Designing a minibinder against a Geoalkalibacter DUF3024 protein

The site considered here, on a DUF3024 domain-containing protein from Geoalkalibacter, mixes aromatic and aliphatic side chains with acidic and basic ones. Covering nonpolar surface is generally favorable, but stripping water from the charges beside it has a cost, and a binder has to balance the two.

The target sequence is: MEMPELVRKCAEKELFSYCETKVPPCFRNEVRVNFRIEGETATLYEERITLANPANWSWRPVAQFRFQIELNQWSLHYPVDRDSWRLYLNAGPTLNLKSLLRAVDDDPFNSFWQ

The starting design, a minibinder of 76 residues, is: SIYISVEEFINLAKNDQEKLYKLFEKAVEKAKKGDKEAKKYLVDVTKEALSKVKDPELRFILKKMYLRSVELALAN

A model of the two together, with the target as the first chain:
């Protein structure tokens, strides 16, 4: 099942704003933050240009937000590896996606940012 | 000089990130050419800045600068 259209549109707006402001412009040649929404999930990922492959950007997962339709709430997940996620117990579930983005940004246990 | 104290590095990170990035990039260019003083400076200043900064927003940028500094120090 897909998330409701209004929920998706709000998530797109919030995630776009977060990604646009997370990296100051002067650092955008080195690191970028982007998102993707697929079905009921929204995923943040980070891209870095590295010395090993300066012509290409490497990427890593940062956070995943799953809209739990039955609860009408977002749950927050942190990466275990490239394709595996674990529920973040210190924030949510909540309808307030912005509060989960603040938890990702605060990152007191280094679960999201490297 | 392009090599600034940890205190000035943190001050520029808070108040003038464009100036910090310009100074950082000048040291990076020296490190890319194998300058050992530049390599050591970059690792030391970013590591010390991270040890003193608690603000998550500042920590994000400092961590990226630190990671790049370590990559440069290990490159040849």
């Amino acid at each position: 099942m897909e998330m409701p259209e209004l929920v998706r549109k709000c998530a797109e707006k919030e995630l776009f704003s977060y990604c646009e402001t997370k990296v100051p412009p002067c650092f955008r040649n080195e690191v970028r933050v982007n998102f993707r929404i697929e079905g009921e999930t929204a995923t943040l990922y980070e891209e870095r240009i590295t010395l090993a492959n300066p012509a290409n950007w490497s990427w890593r997962p940062v956070a995943q937000f799953r809209f739990q339709i039955e609860l009408n709430q977002w749950s927050l997940h942190y990466p275990v590896d490239r394709d595996s996620w674990r529920l973040y117990l210190n924030a949510g579930p909540t309808l307030n996606l912005k509060s989960l983005l603040r938890a990702v940004d605060d990152d007191p246990f280094n679960s999201f940012w490297q | 000089s392009i090599y600034i104290s940890v205190e000035e590095f943190i001050n520029l990170a808070k108040n003038d990130q464009e100036k910090l990035y310009k100074l950082f990039e000048k040291a990076v260019e020296k490190a890319k050419k194998g300058d050992k003083e530049a390599k050591k400076y970059l690792v030391d200043v970013t590591k010390e800045a991270l040890s003193k900064v608690k603000d998550p927003e500042l920590r994000f940028i400092l961590k990226k600068m630190y990671l790049r500094s370590v990559e440069l120090a290990l490159a040849n």

All structures and outcomes here are computed predictions, not measurements.

The starting design meets the target with its second helix (Gln17, Tyr21 and Glu25) and its fourth (interface residues from Pro56 to Leu72). Each variant is made from the best design so far, called the parent, and is compared with it. Mutations are always in the binder, and target residues are identified as such.

1. Phe60 to Val: predicted binding deteriorates relative to the parent. On the fourth helix, Phe60 rests against target Lys22, Val23 and Trp113. The valine variant cannot be placed reliably on the target, so its contacts are unknown. A short, branched side chain probably cannot cover the surface that the ring does. The starting design remains the parent.

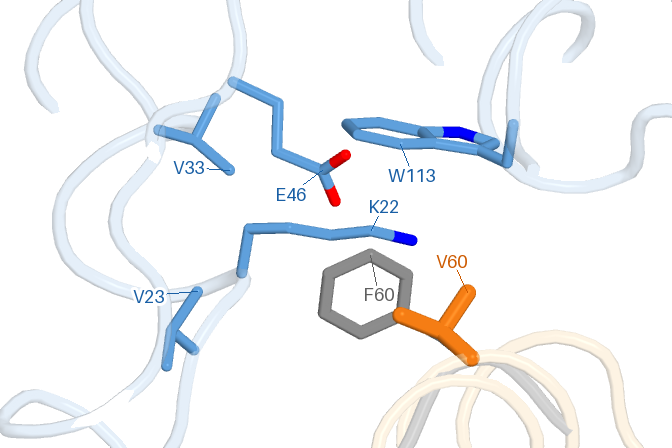
Phe60 to Val, overlaid on the parent's pose near target Lys22, Val23 and Trp113, with the old side chain gray, the new one orange and target residues blue. Here and below, any dashes link polar atoms that lie close in one sampled model; a bond that most other predictions lack is treated as absent in the text.

2. With Tyr21 to Phe and Phe60 to Leu, the target is expected to be bound less well than by the parent. Tyr21, on the second helix, lies against target Cys26 and Phe27 and hydrogen-bonds to target Glu30. Phenylalanine lacks the hydroxyl for that bond, while leucine at position 60 offers less surface than a ring. No dependable pose emerges, and either mutation could be responsible. Neither is kept.

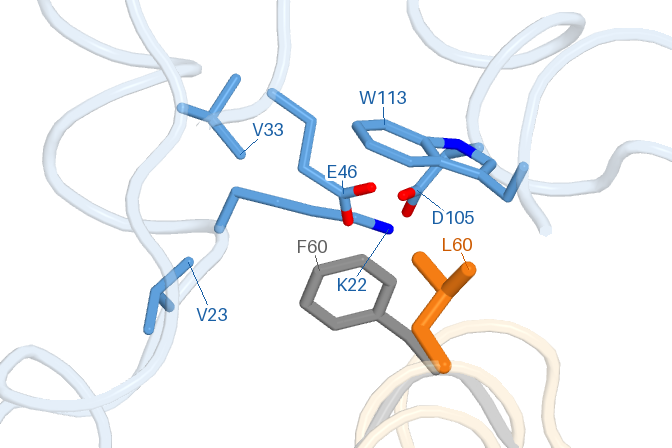
Phe60 to Leu, overlaid on the parent's pose near target Lys22, Val23 and Trp113.

3. The modelled outcome of Glu25 to Lys with Pro56 to Ser is a far more stable complex. Glu25 holds a negative charge close to target Glu30, whereas Lys25 forms a salt bridge with it. Early in the fourth helix, Pro56 touches target Asp106, but Ser56 finds no consistent partner. Binder Arg68 also shifts its packing from target Glu30 to target Leu51. Turning repulsion into attraction is the likeliest explanation, although the serine's share cannot be separated out. Both mutations carry forward into the new parent.

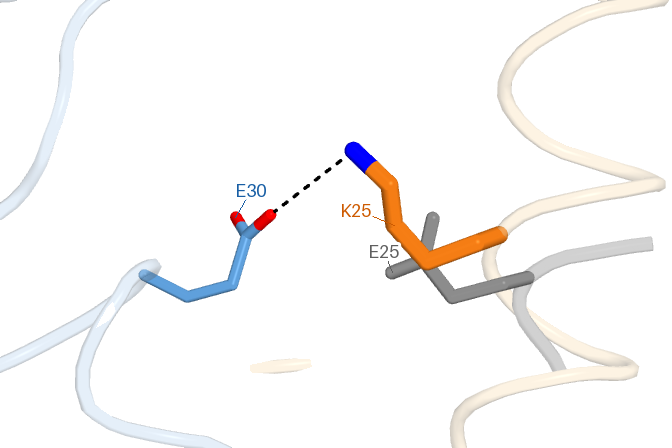
Glu25 to Lys, shown with target Glu30.

4. The bottom line on Gln17 to Phe with Lys63 to Leu is much poorer predicted binding. In the parent, Gln17 on the second helix sits against target Pro24 and Phe27, while Lys63 on the fourth only grazes target Asn110 and Gln114. Both mutations replace a polar side chain with a nonpolar one. The variant has no trustworthy pose, and this pair alone cannot show which change matters. Both are dropped.

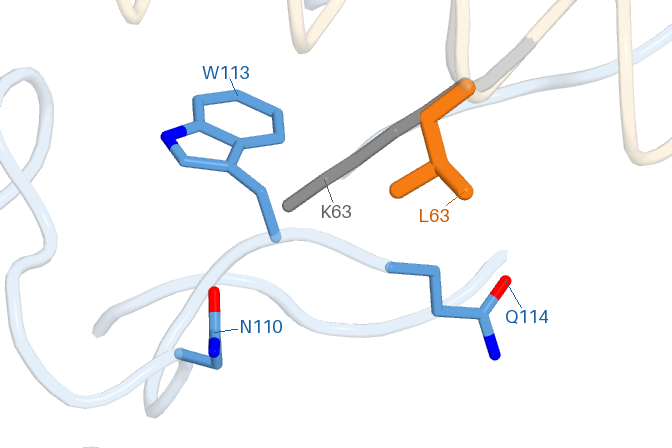
Lys63 to Leu, overlaid on the parent's pose beside target Asn110, Trp113 and Gln114.

5. The model suggests that Ile61 to Val with Lys63 to Leu leaves affinity far lower than before. Ile61, on the fourth helix, packs against target Pro24 and Phe27, and valine is one carbon smaller. Leucine again removes the amine near target Asn110 and Gln114. The new contacts cannot be read with confidence, but suspicion falls on the mutation shared with variant 4. The parent stands.

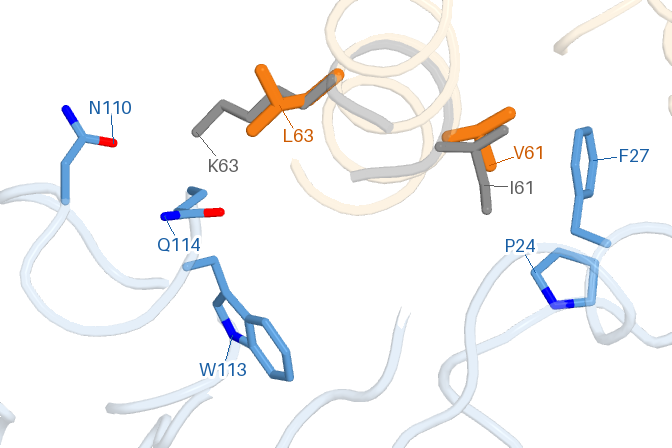
Ile61 to Val and Lys63 to Leu, overlaid on the parent's pose with target Pro24, Phe27, Asn110 and Gln114.

6. The Lys63 to Leu variant's predicted grip on the target is far looser than the parent's. This mutation alone is enough to leave the binder without a well-defined placement, so variants 4 and 5 say little about their other mutations. The faint contacts of Lys63 with target Asn110 and Gln114 do not explain so large an effect. One possibility is that this polar part of the target accepts a nonpolar neighbor poorly. Lys63 stays.

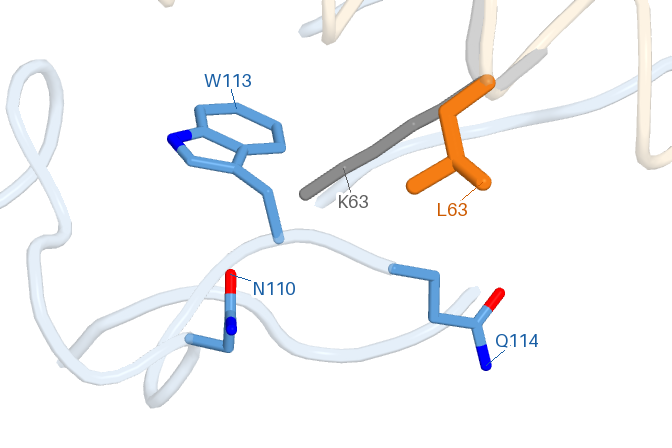
Lys63 to Leu, superimposed on the parent's pose with target Asn110, Trp113 and Gln114.

7. Lys63 to Glu with Leu72 to Val: computed binding falls below the parent's. Glu63 gives up the light contacts of the lysine and makes no lasting ones of its own. Further along the fourth helix, Val72 still meets target Leu51, as Leu72 does, and binder Lys32 now packs there too. The setback is smaller than with Leu63, which hints that polarity matters at position 63 and not just positive charge, though the second mutation clouds the comparison. Neither is retained.

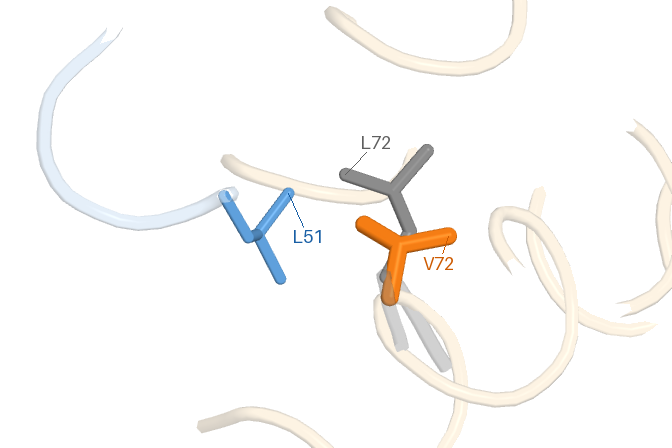
Leu72 to Val, shown with target Leu51.

8. Following Arg68 to Ile, the target is predicted to be bound more weakly than by the parent. Arg68, on the fourth helix, both forms a salt bridge with target Glu30 and leans on target Leu51. Ile68 merely brushes target Glu30 and Arg48. The position appears to need arginine's reach, its positive charge, or both, and the parent keeps it.

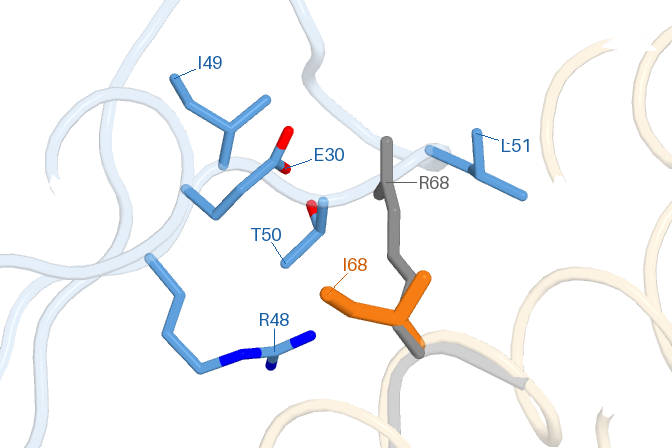
Arg68 to Ile, shown with target Glu30, Arg48 and Leu51.

9. The computed outcome of Lys25 to Ser with Ile61 to Val is a less stable complex. Ser25 loses the salt bridge to target Glu30 and gains nothing in its place. Val61 preserves the contacts with target Pro24 and Phe27, while binder Arg68 comes away from target Leu51. The missing charge pair is a plausible cause that agrees with variant 3, but the smaller side chain at position 61 may contribute. The parent is unchanged.

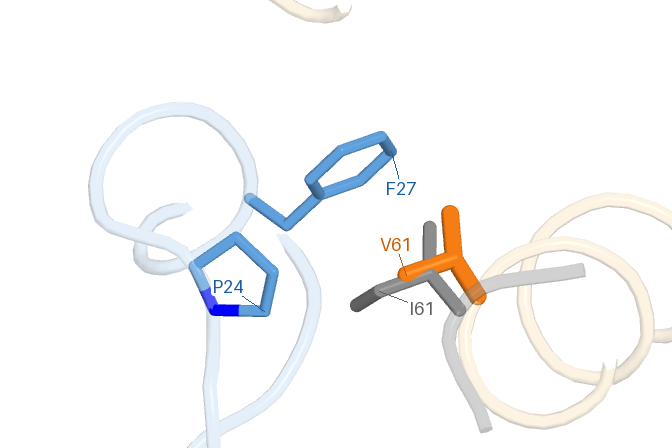
Ile61 to Val, shown with target Pro24 and Phe27.

10. For Glu71 to Arg, the bottom line is far poorer predicted binding. In this parent, Glu71 on the fourth helix forms a salt bridge with target Arg48. The variant yields no reliable arrangement of the two proteins, but reversing the charge presumably removes that attraction and brings two positive groups together. Glu71 is retained.

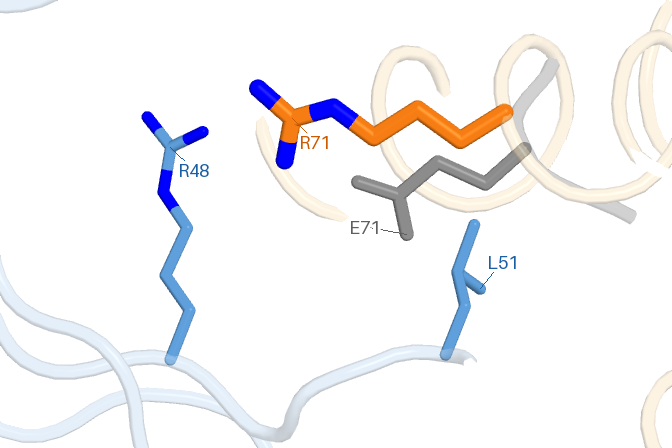
Glu71 to Arg, shown with target Arg48 and Leu51.

11. The model suggests that Gln17 to Ala with Lys25 to Tyr lowers affinity for the target. Where Gln17 lies against target Pro24 and Phe27, Ala17 makes only a glancing contact with target Cys26. Tyr25 skims target Glu30 and cannot replace the lysine's salt bridge. Lost packing and lost charge pairing could each account for the result, and neither mutation is carried forward.

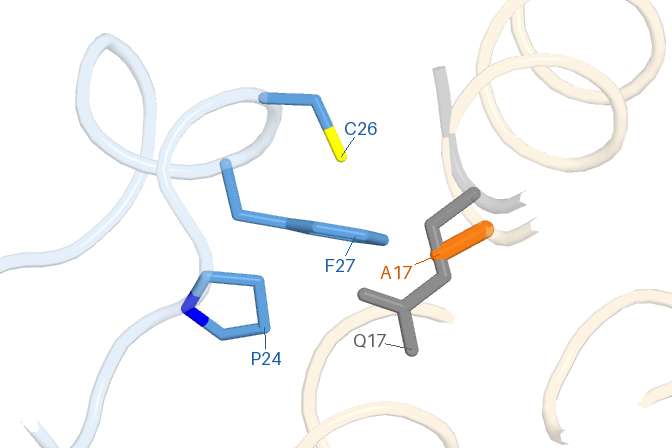
Gln17 to Ala, shown with target Pro24, Cys26 and Phe27.

12. With Glu18 to Ser and Glu71 to Met, the modelled grip on the target is much looser than before. Glu18, on the second helix, hardly reaches target Cys26, whereas Glu71 pairs with target Arg48. The variant's pose is too uncertain to interpret. Taken with variant 10, the result suggests that this parent depends on the negative charge at position 71, although an effect of Ser18 cannot be excluded. Both glutamates stay.

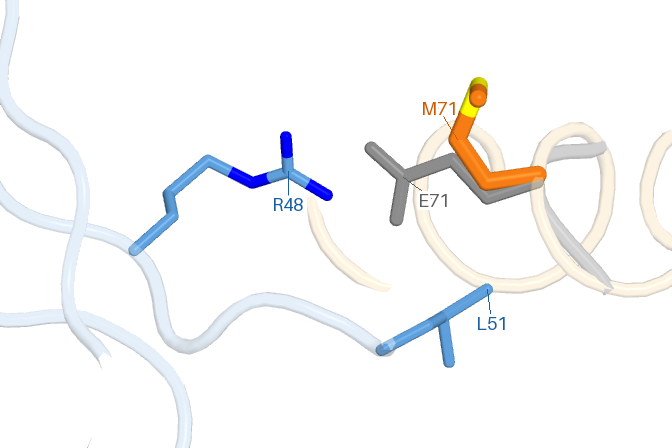
Glu71 to Met, overlaid on the parent's pose beside target Arg48 and Leu51.

13. Tyr21 to Glu: predicted binding deteriorates sharply. In the parent, Tyr21 packs against target Phe27 and Glu30 and donates a hydrogen bond to the latter. No convincing pose is found for the variant. Glutamate probably costs twice, by removing the ring and by putting a negative charge near the target's carboxylate. Tyr21 is kept.

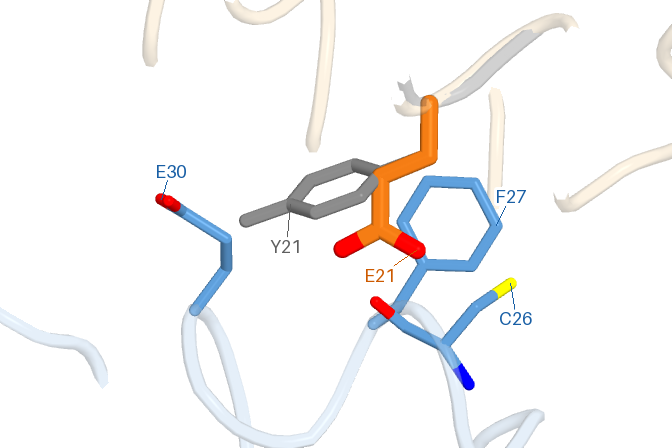
Tyr21 to Glu, overlaid on the parent's pose beside target Cys26, Phe27 and Glu30.

14. Following Leu67 to Trp, the target is expected to be bound better than by the parent. On the fourth helix, Leu67 rests on target Arg48, while the larger Trp67 lies against target Gln114. Several other binder residues adjust: Phe60 reaches target Pro24, Lys63 forms a salt bridge with target Asp107, and Lys64 gains a backbone hydrogen bond with target Arg48 and no longer sits near the like charge of target Arg60. In exchange, Gln17 leaves target Phe27, and Glu71 loses its salt bridge to target Arg48, so that pair is evidently not required in every setting. The benefit may come as much from this resettling as from the indole's own contact. This variant becomes the parent.

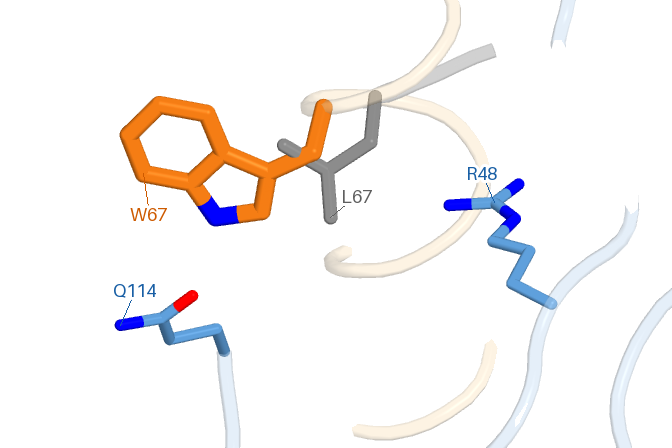
Leu67 to Trp, shown with target Arg48 and Gln114.

15. The predicted outcome of Ser56 to Met with Met65 to Glu is a greatly destabilized complex. In the parent, Ser56 has only marginal contact with target Asp105 and Asp106, while Met65, midway along the fourth helix, sits against target Phe27. The variant cannot be positioned with any certainty. Pressing a carboxylate against a nonpolar ring seems the more likely problem, but the two mutations are not tested separately. Both are discarded.

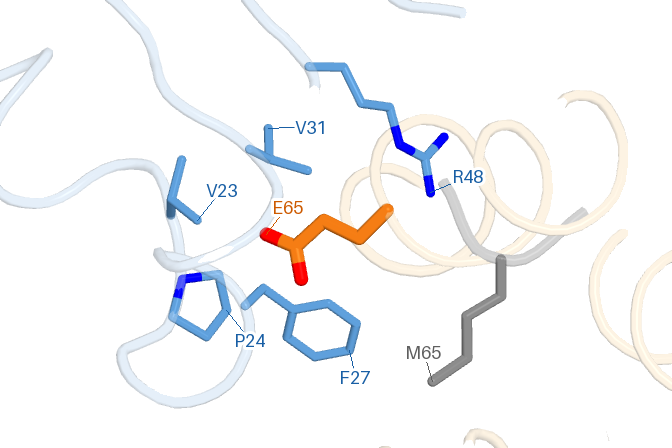
Met65 to Glu, overlaid on the parent's pose near target Pro24, Phe27 and Val31.

16. The bottom line on Lys32 to Leu with Phe60 to Trp is improved binding in the prediction. On the second helix, Lys32 scarcely meets target Leu51, whereas Leu32 packs against it. Trp60 keeps the phenylalanine's contacts with target Lys22, Val23, Pro24 and Trp113 and extends to target Val31. Binder Lys63 now lies along target Trp113, and binder Lys64 moves from target Val31 to target Phe27. Both mutations plausibly bury more nonpolar surface, so neither can take sole credit. Both pass into the new parent.

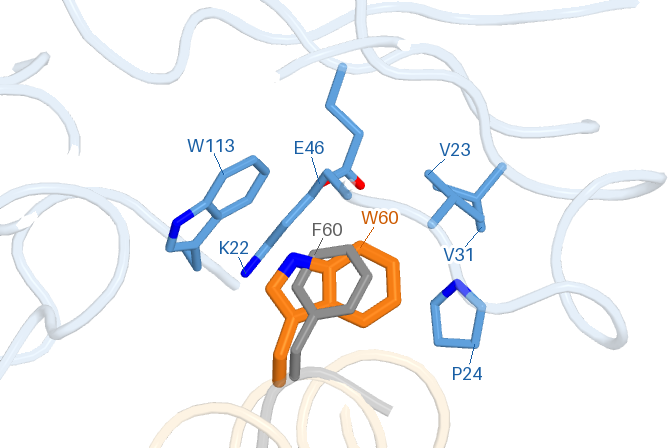
Phe60 to Trp, shown with target Lys22, Val23, Pro24, Val31 and Trp113.

17. The model suggests that Glu57 to Arg with Leu72 to Ala leaves affinity about where it was. Glu57, on the fourth helix, has no regular partner. Arg57 packs and forms a salt bridge with target Asp105 and hydrogen-bonds to the backbone of target Thr21, but it also approaches the positive charge of target Lys22. Ala72 gives up most of the leucine's contact with target Leu51. Elsewhere, binder Val28 meets target Leu51, and binder Glu71 touches target Thr50 and hydrogen-bonds to the backbone of target Leu51. Binder Lys63 loses its packing against target Trp113, as does binder Lys64 against target Phe27 and Glu46. Gains and losses appear to cancel, and the parent stays.

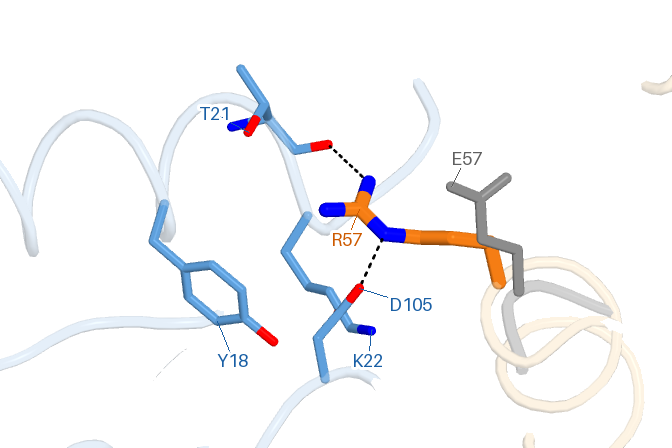
Glu57 to Arg, shown with target Tyr18, Thr21, Lys22 and Asp105.

The best design overall is variant 16, which carries Glu25 to Lys, Lys32 to Leu, Pro56 to Ser, Phe60 to Trp and Leu67 to Trp. It is predicted to bind far better than the starting design, and its interface is modelled with confidence.

Its sequence is: SIYISVEEFINLAKNDQEKLYKLFKKAVEKALKGDKEAKKYLVDVTKEALSKVKDSELRWILKKMYWRSVELALAN

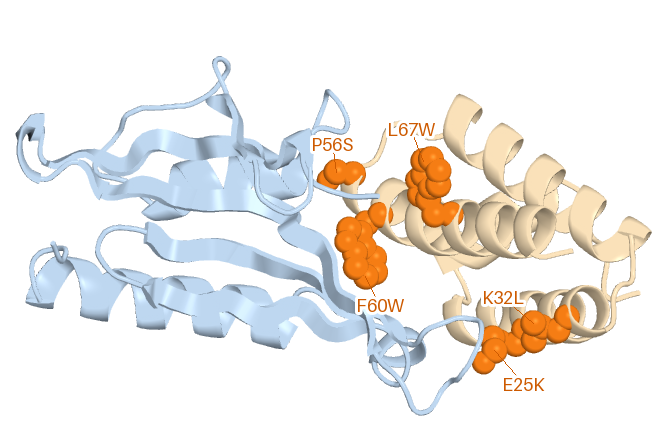
The whole final complex, with the target pale blue, the binder pale orange and the side chains that differ from the start as orange spheres.

Against this target, the predictions favor large nonpolar side chains over the exposed hydrophobic patches. Position 60 does best with an aromatic ring, tryptophan in the best design, spanning target Val23, Pro24, Val31 and Trp113. Binder Tyr21, Ile61 and Met65 gather around target Phe27, and binder Leu32 and Leu72 cover target Leu51. At position 67, tryptophan is preferred to leucine and lies against target Gln114.

Around that packing, the predictions favor partners for the target's acids. Target Glu30 is best served by the hydroxyl of binder Tyr21 and by long, positive side chains at positions 68 and probably 25, although the Lys25 salt bridge is not among the final model's contacts. Binder Lys63 pairs with target Asp107, and binder Lys64, which is never varied, pairs with target Glu46. Glutamate is the favored residue of those tried at position 71, even though it ends up against target Leu51 without its earlier salt bridge.

The predictions argue against shrinking position 60, placing an acid at 21, putting aliphatic residues at 63 or 68, and reversing the charge at 71. Paired mutations suggest avoiding acids at 25 and 65 as well. They also advise care with residues that seem to do little: Lys63 makes only faint contacts in the parent where it is tested, yet replacing it with leucine causes a large loss of predicted binding.